User: The target is a THAP-type domain-containing protein from Macrosiphum euphorbiae: MPSNNCAVIGCDTKYTDKHIIRHRFPKDEETCGVWVQKSGNNNLLNKSPLQIFNYYIICEKHFDASCSTPGFKKLIRGSIPTLNLPGYSSGYSLAKKKKSN

The starting binder is a nanobody, numbered sequentially along its chain: DVQLVESGGGLVQPGGSLRLSCAASESISRFFLMAWYRQGPGEQRELVAVIFLDGNTIYADSVKGRFTISRDNAKNMVYLLMSNLRPEDTAVYYCNRMASDPWGQGTQVTVSS

The predicted pose of the binder on its target:
């Protein structure tokens, strides 16, 4: 079972927040590596893709809305995180979190 | 499986330099990243340096400014240039793509006067 803690460095999502969708890292080495690089979490570089898939997640706030299938709360294949990443938040505000039931 | 052969280790004095080489049995351009790890006596394996396909690099704090990772896709080689070596750099050095099995035998670096 993966941790509820978001792997993105600097993410302030609380592990107890039950309204945040959390996505497992992909198993394939290439896409997993992209997620690791974007996360800024260098501790993951000491782990295999299978270990990362099994124990880590990235929460939904780091993915553009176009990465999600409406109503299904799943990522489109090949999605990568692009929002609220270490070093720069490209036009996405951290000031408001919308909850959905 | 990818076979990895590390070489270039040896005994050097503190302040010395070495260049480690890694030959892979498959084209390294297939891997999103290549990395060097090291394991000292009685220690866990630790990350030393990473190079991504886009050329970006990451270094452990303990080696920043002293070590340089590079790749030569045409020769199918990854390198680690180590300068200003210290006794605490003594370890077996391994290359890998993302801490994935199988590992090579590694190459021993010993820094001692």
């Amino acid at each position: 079972m993966p941790s509820n803690n978001c792997a993105v460095i600097g993410c302030d999502t609380k592990y107890t927040d039950k309204h945040i969708i959390r996505h497992r890292f992909p198993k394939d080495e290439e896409t997993c590596g992209v997620w690791v690089q974007k996360s800024g979490n260098n501790n993951l570089l000491n782990k295999s893709p299978l270990q990362i898939f099994n124990y880590y997640i990235i929460c939904e706030k780091h993915f553009d809305a176009s990465c999600s299938t409406p109503g299904f709360k799943k990522l489109i294949r090949g999605s990568i995180p692009t929002l609220n990443l270490p070093g720069y938040s490209s036009g996405y505000s951290l000031a408001k979190k919308k909850k959905s039931n | 499986d990818v076979q990895l052969v590390e070489s270039g280790g040896g005994l050097v004095q503190p302040g010395g330099s070495l260049r480690l080489s890694c030959a892979a049995s498959e084209s390294i351009s297939r891997f999103f990243l290549m990395a060097w790890y090291r394991q000292g006596p009685g220690e866990q394996r630790e990350l030393v340096a990473v190079i991504f396909l886009d050329g970006n690099t990451i270094y452990a704090d303990s080696v920043k400014g002293r070590f340089t990772i590079s790749r030569d896709n045409a020769k199918n080689m990854v390198y680690l240039l180590m300068s200003n070596l210290r006794p605490e750099d003594t370890a077996v050095y391994y290359c890998n793509r993302m801490a994935s099995d199988p590992w090579g035998q590694g190459t021993q670096v010993t820094v001692s006067s």

Where do they meet?

Advisor: On a mostly helical patch of the target between E29 and I52, with K47 and S48 in a loop. All three CDRs and some framework residues take part. Every structure here is computed, and the binding verdicts come from assessing those models, with nothing measured. Each round's swaps are made in the binder and compared with the reference, the best design so far.

User: In CDR1, F32 rests against the target's E30, G33, V34 and Q37. What does F32→H do?

Advisor: The variant is predicted to bind better and becomes the reference. In a shifted pose, histidine keeps the packing on G33, V34 and Q37 and adds a hydrogen bond to Q37. A ring that can also pair with an amide probably suits this partly polar surface.

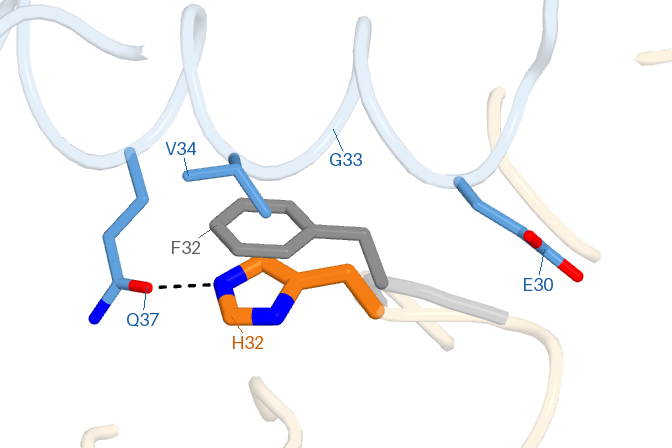
F32→H beside target E30, G33, V34 and Q37, with the old side chain gray, the new one orange and target residues blue. Here and below, any dashes link polar atoms that lie close in one sampled model; the discussion ignores those that don't recur across predictions.

User: R30 in CDR1 forms a salt bridge with target E30, and M98 in CDR3 lies against C32, G33 and P49. How about R30→K with M98→Y?

Advisor: This pair is predicted to bind worse. The pose moves and lysine only grazes E30, while tyrosine hydrogen-bonds to the backbone of E29 and G33 and touches P49. Either the lost salt bridge or the bulky ring could be responsible.

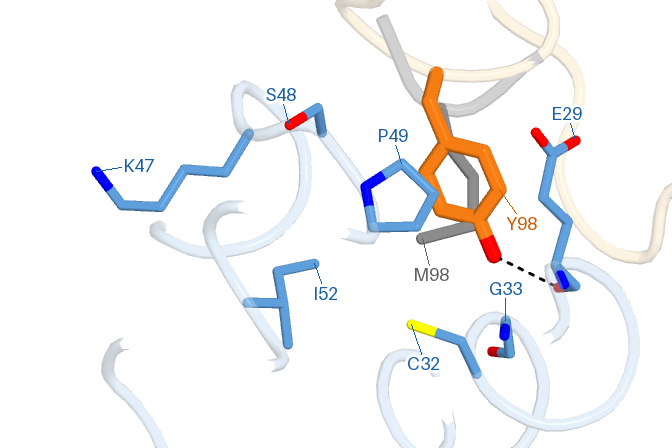
M98→Y near target E29, C32, G33 and P49.

User: And M98→G alone, at that same contact with target C32, G33 and P49?

Advisor: Predicted binding is worse. Glycine merely brushes K47, S48 and P49. With no side chain, it likely leaves empty the space that methionine fills.

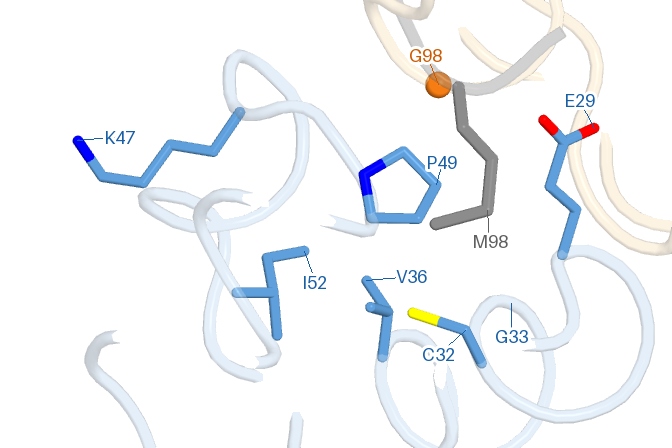
M98→G near target C32, G33, K47 and P49.

User: T57 in CDR2 has no lasting target contact, and A99 in CDR3 touches target K47. What about T57→L with A99→V?

Advisor: They are predicted to bind about as well as the reference, which stays. L57 finds no steady partner, while V99 spreads over N46, K47 and S48. As the pose shifts, binder S100 gains a hydrogen bond to target E29, but binder Y37 and M98 lose some packing, so gains and losses may cancel.

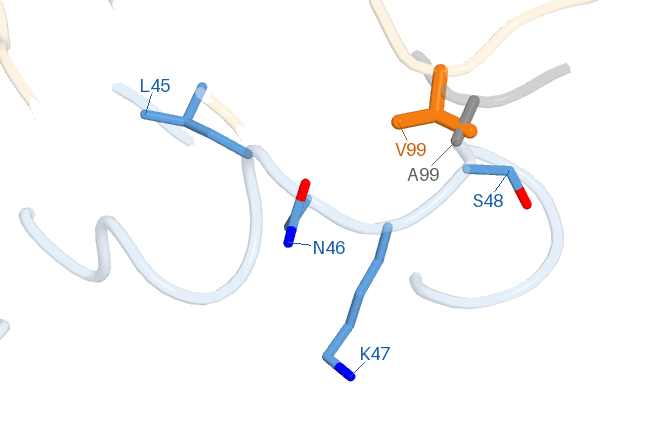
A99→V beside target N46, K47 and S48.

User: H32 meets target G33, V34 and Q37, and M98 meets C32, G33 and P49. What happens with H32→F plus M98→G?

Advisor: That design is predicted to bind much worse. Phenylalanine slides toward E29 and E30, giving up Q37, and glycine again makes only glancing contact. The drop exceeds that of M98→G alone, suggesting that the histidine matters too.

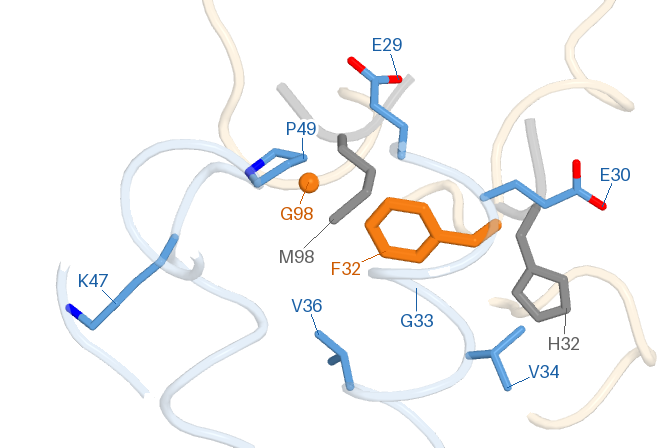
H32→F and M98→G near target E29, E30, G33 and P49.

User: F52 in CDR2 leans on target Q37, and S100 in CDR3 skims E29 and P49. How do F52→A and S100→G fare?

Advisor: Much worse predicted binding, with a placement too uncertain to read contacts from. Removing the ring may strip away packing, and glycine may loosen CDR3, but the effects cannot be separated.

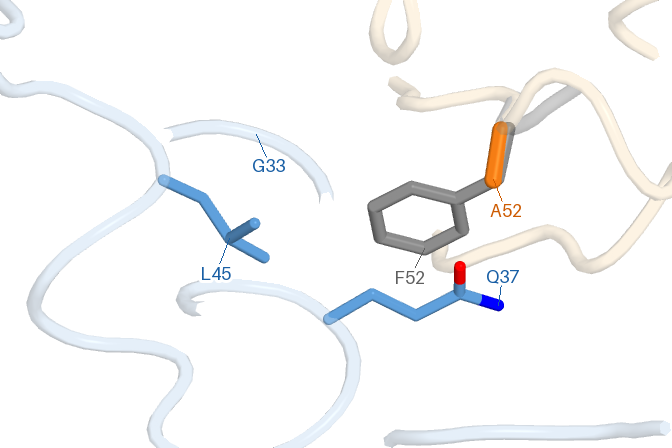
F52→A laid onto the reference pose, beside target G33, Q37 and L45.

User: In CDR3, R97 makes a salt bridge with target E29, and A99 touches K47. What of R97→H with A99→R?

Advisor: Together they are predicted to bind better, and both carry forward. H97 hydrogen-bonds to E29 and packs against it. R99 hydrogen-bonds to N46 and lies along K47 and S48. Binder L47 and F52 gain contact with target N46 and L45, respectively, while binder Y37 lets go of both. Arginine's reach may suit this polar edge, though neither swap can claim the gain alone.

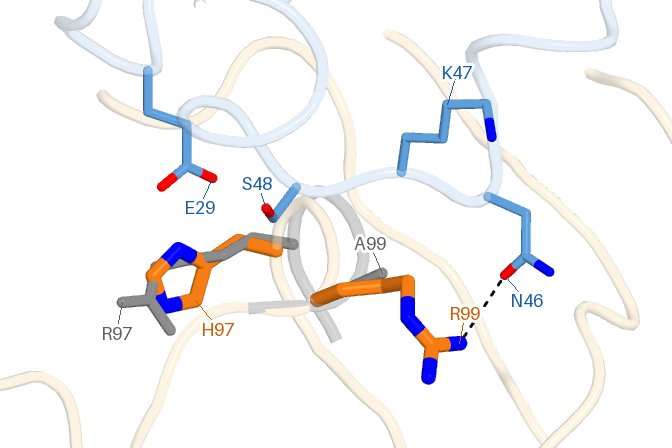
R97→H and A99→R with target E29, N46, K47 and S48.

User: M98 now sits against target E29, G33 and P49, and S100 hydrogen-bonds to E29. What about M98→V and S100→Y?

Advisor: The result is predicted to bind much worse. In an altered pose, valine keeps E29 and P49 but misses G33, and Y100 has no steady partner. Valine's short reach and the lost hydrogen bond are both plausible causes.

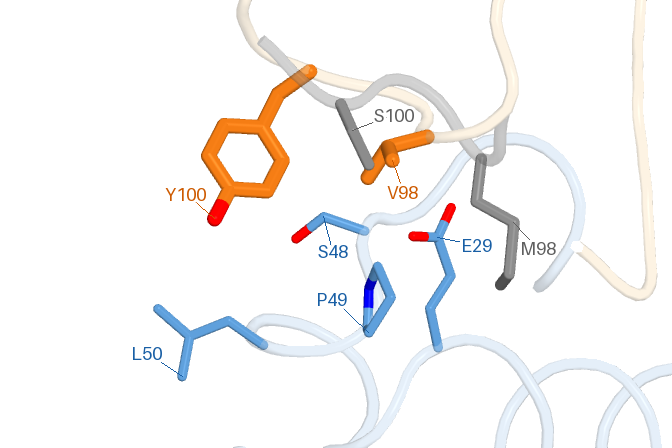
M98→V and S100→Y near target E29, S48 and P49.

User: L33 in CDR1 only brushes target E29, V36 and L45, and D101 in CDR3 holds no regular contact. What do L33→I and D101→S do?

Advisor: This design is predicted to bind better and takes over as the reference. I33 settles against G33 and V36, and binder I58 picks up target N42. Isoleucine's branching may fit the helix more snugly. S101 stays clear of the target, but removing a negative charge could also contribute.

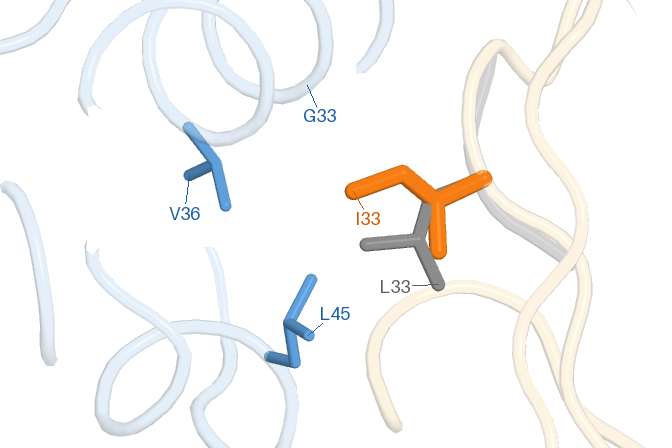
L33→I beside target G33, V36 and L45.

User: I33 covers target G33 and V36, and V50 in CDR2 touches L45. How about I33→D with V50→N?

Advisor: Predicted binding gets worse. Aspartate makes only faint contact, while asparagine still touches L45. Both put polar groups beside greasy side chains, where shedding water is probably costly.

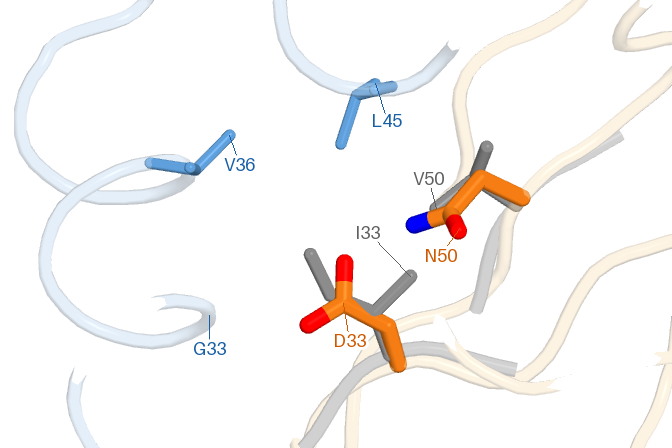
I33→D and V50→N near target G33, V36 and L45.

User: N56 in CDR2 grazes target Q37, and M98 lies on E29, G33 and P49. What follows from N56→S with M98→L?

Advisor: The pair is predicted to bind worse, although serine gains a hydrogen bond to Q37. Leucine touches L45 and P49 but leaves E29 and G33, and binder L47 loses target N46. A branched chain may be unable to follow methionine's path, though leucine's effect is not isolated.

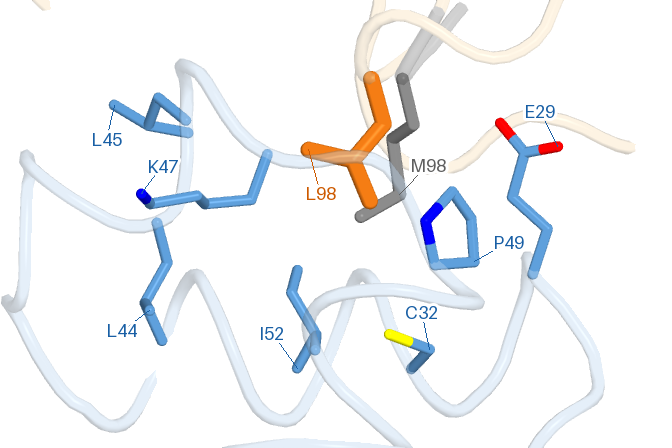
M98→L near target E29, L45 and P49.

User: What about M98→Y by itself, where methionine meets target E29, G33 and P49?

Advisor: It is predicted to bind much worse. Tyrosine touches the same residues, but the pose changes: binder H97 loses its packing on target E29, and binder I58 trades target L45 for L94. The rigid ring seems to fit only by displacing other parts of the interface.

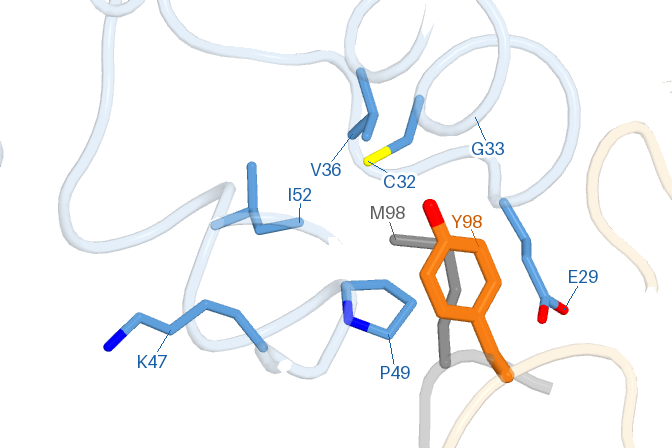
M98→Y near target E29, G33 and P49.

User: And N56→L, where asparagine just skims target Q37?

Advisor: Predicted binding is about the same, so the reference stands. The pose shifts, but leucine also just skims Q37. This position appears too peripheral to matter much.

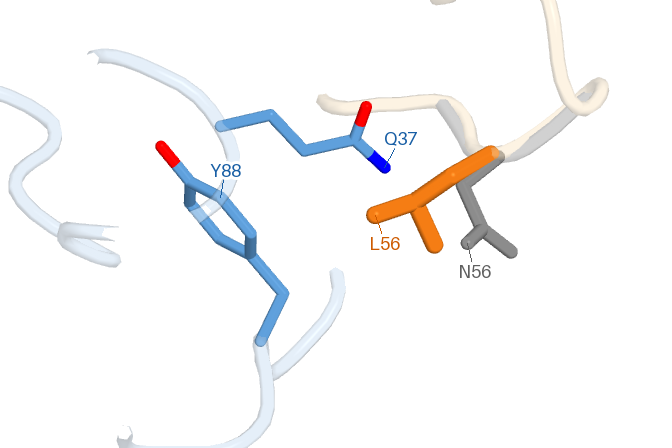
N56→L near target Q37 and Y88.

User: Y59 in CDR2 has no stable contact with the target. What does Y59→L do?

Advisor: The variant is predicted to bind about equally well and is not kept. In a shifted pose, leucine only brushes target Y92, so the ring probably adds little to the interface.

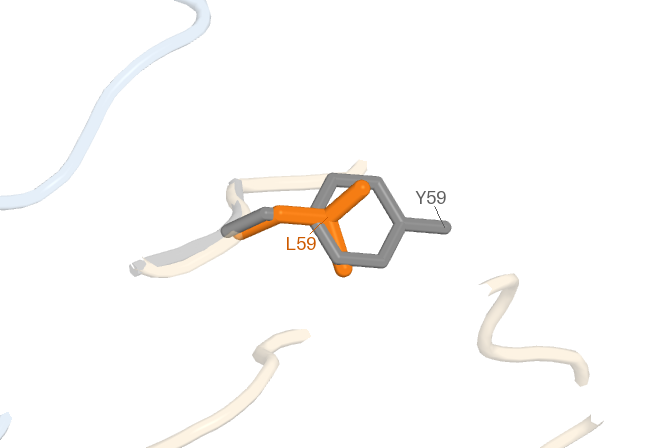
Y59→L, with no target residue close enough to be drawn.

User: F52 now spans target Q37 and L45. How does F52→I fare?

Advisor: It is predicted to bind worse. Isoleucine keeps Q37 but loses L45, and binder I58 slips off target N42 as the pose moves. The broad ring likely bridges a gap that the smaller side chain cannot.

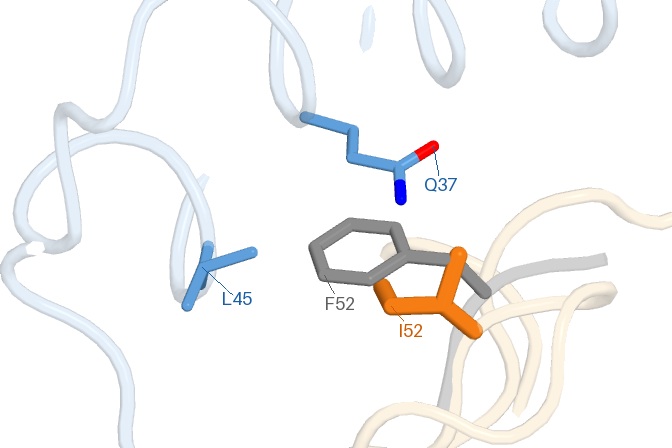
F52→I beside target Q37 and L45.

User: T57 has no steady partner, and H97 hydrogen-bonds to target E29. What about T57→M with H97→D?

Advisor: That combination is predicted to bind much worse. The binder repositions, with M57 packing on target A95 and pairing with its backbone. D97 leaves E29 and only grazes L45, and binder F31 loses E29 as well. Repulsion between aspartate and glutamate is a likely cause, though M57 may share the blame.

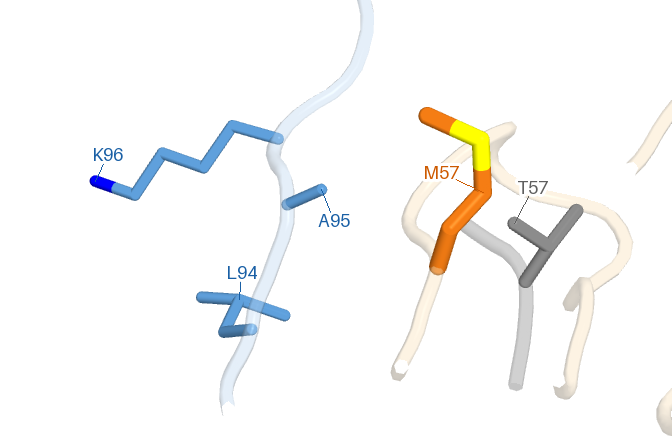
T57→M beside target L94, A95 and K96.

User: H32 packs along target G33 and V34 and bonds to Q37, while M98 touches E29, G33 and P49. What of H32→F with M98→L?

Advisor: Predicted binding is much worse. In a shifted pose, phenylalanine keeps the packing but cannot make the hydrogen bond, and leucine again abandons E29 and G33 for L45. Both losses probably count.

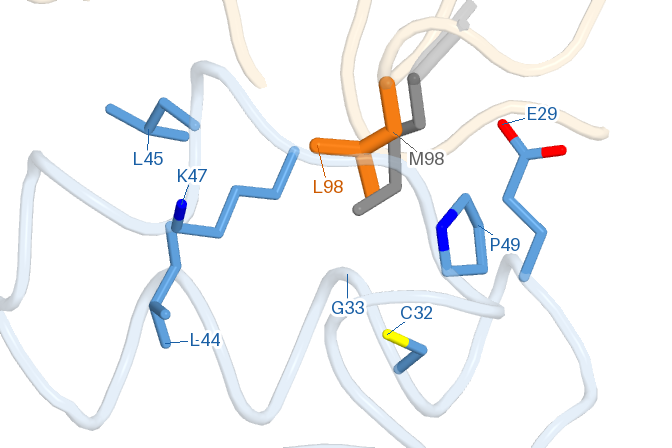
M98→L near target E29, G33, L45 and P49.

User: I33 rests on target G33 and V36, and Y59 has no regular contact. How about I33→P with Y59→Q?

Advisor: These are predicted to bind much worse. Proline touches L45 instead, and neighboring binder H32 loses its packing on target Q37. Q59 makes a backbone hydrogen bond with target S93. Proline may distort CDR1, although the pairing leaves that uncertain.

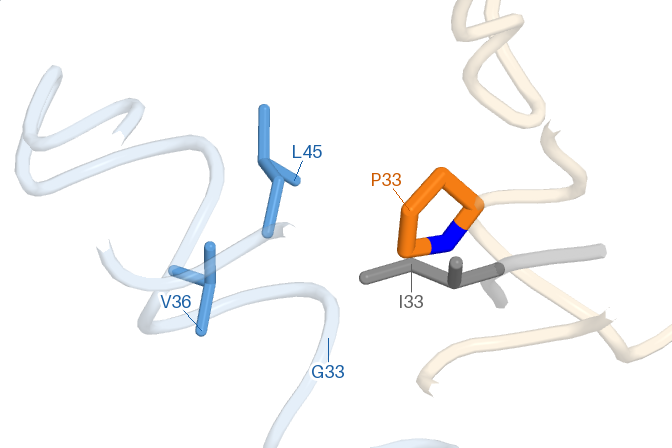
I33→P near target G33, V36 and L45.

User: Which design comes out best overall?

Advisor: The one carrying F32→H, L33→I, R97→H, A99→R and D101→S. It is predicted to bind much better than the starting nanobody, with a confidently modelled interface.

Its sequence is: DVQLVESGGGLVQPGGSLRLSCAASESISRFHIMAWYRQGPGEQRELVAVIFLDGNTIYADSVKGRFTISRDNAKNMVYLLMSNLRPEDTAVYYCNHMRSSPWGQGTQVTVSS

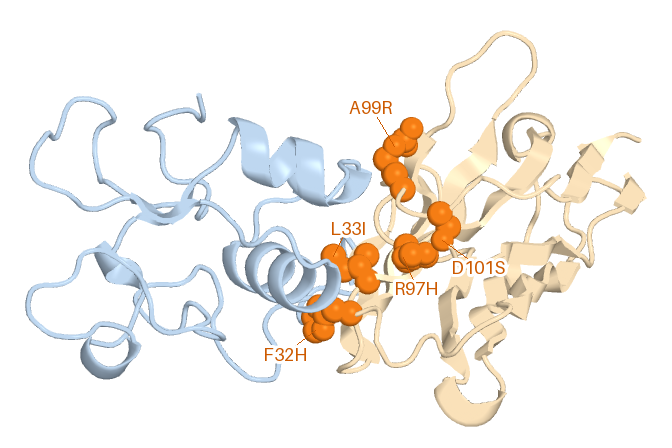
The final complex, with the target pale blue, the binder pale orange and side chains that differ from the start as orange spheres.

User: So what does this target want from a binder?

Advisor: The predictions favor a close-packed center with hydrogen bonds around it. Binder position 32 does best with histidine, which packs on the target helix and bonds to Q37. At 98, slender, flexible methionine reaches across target E29, G33 and P49, and every design replacing it is predicted to bind worse.

Target G33 and V36 appear to suit isoleucine at binder 33. Target L45 is covered by the binder's nonpolar L47, V50, F52 and I58, with an aromatic ring preferred at 52. At the polar edges, binder H97 and R99, favored as a pair, bond to target E29 and N46.

The predictions argue against shrinking 52 or making 98 tiny, branched or aromatic. Less directly, since these swaps come paired, they discourage an acid at 97, aspartate or proline at 33, and a polar group at 50. Leucine at 56 or 59 is tolerated but brings no predicted gain.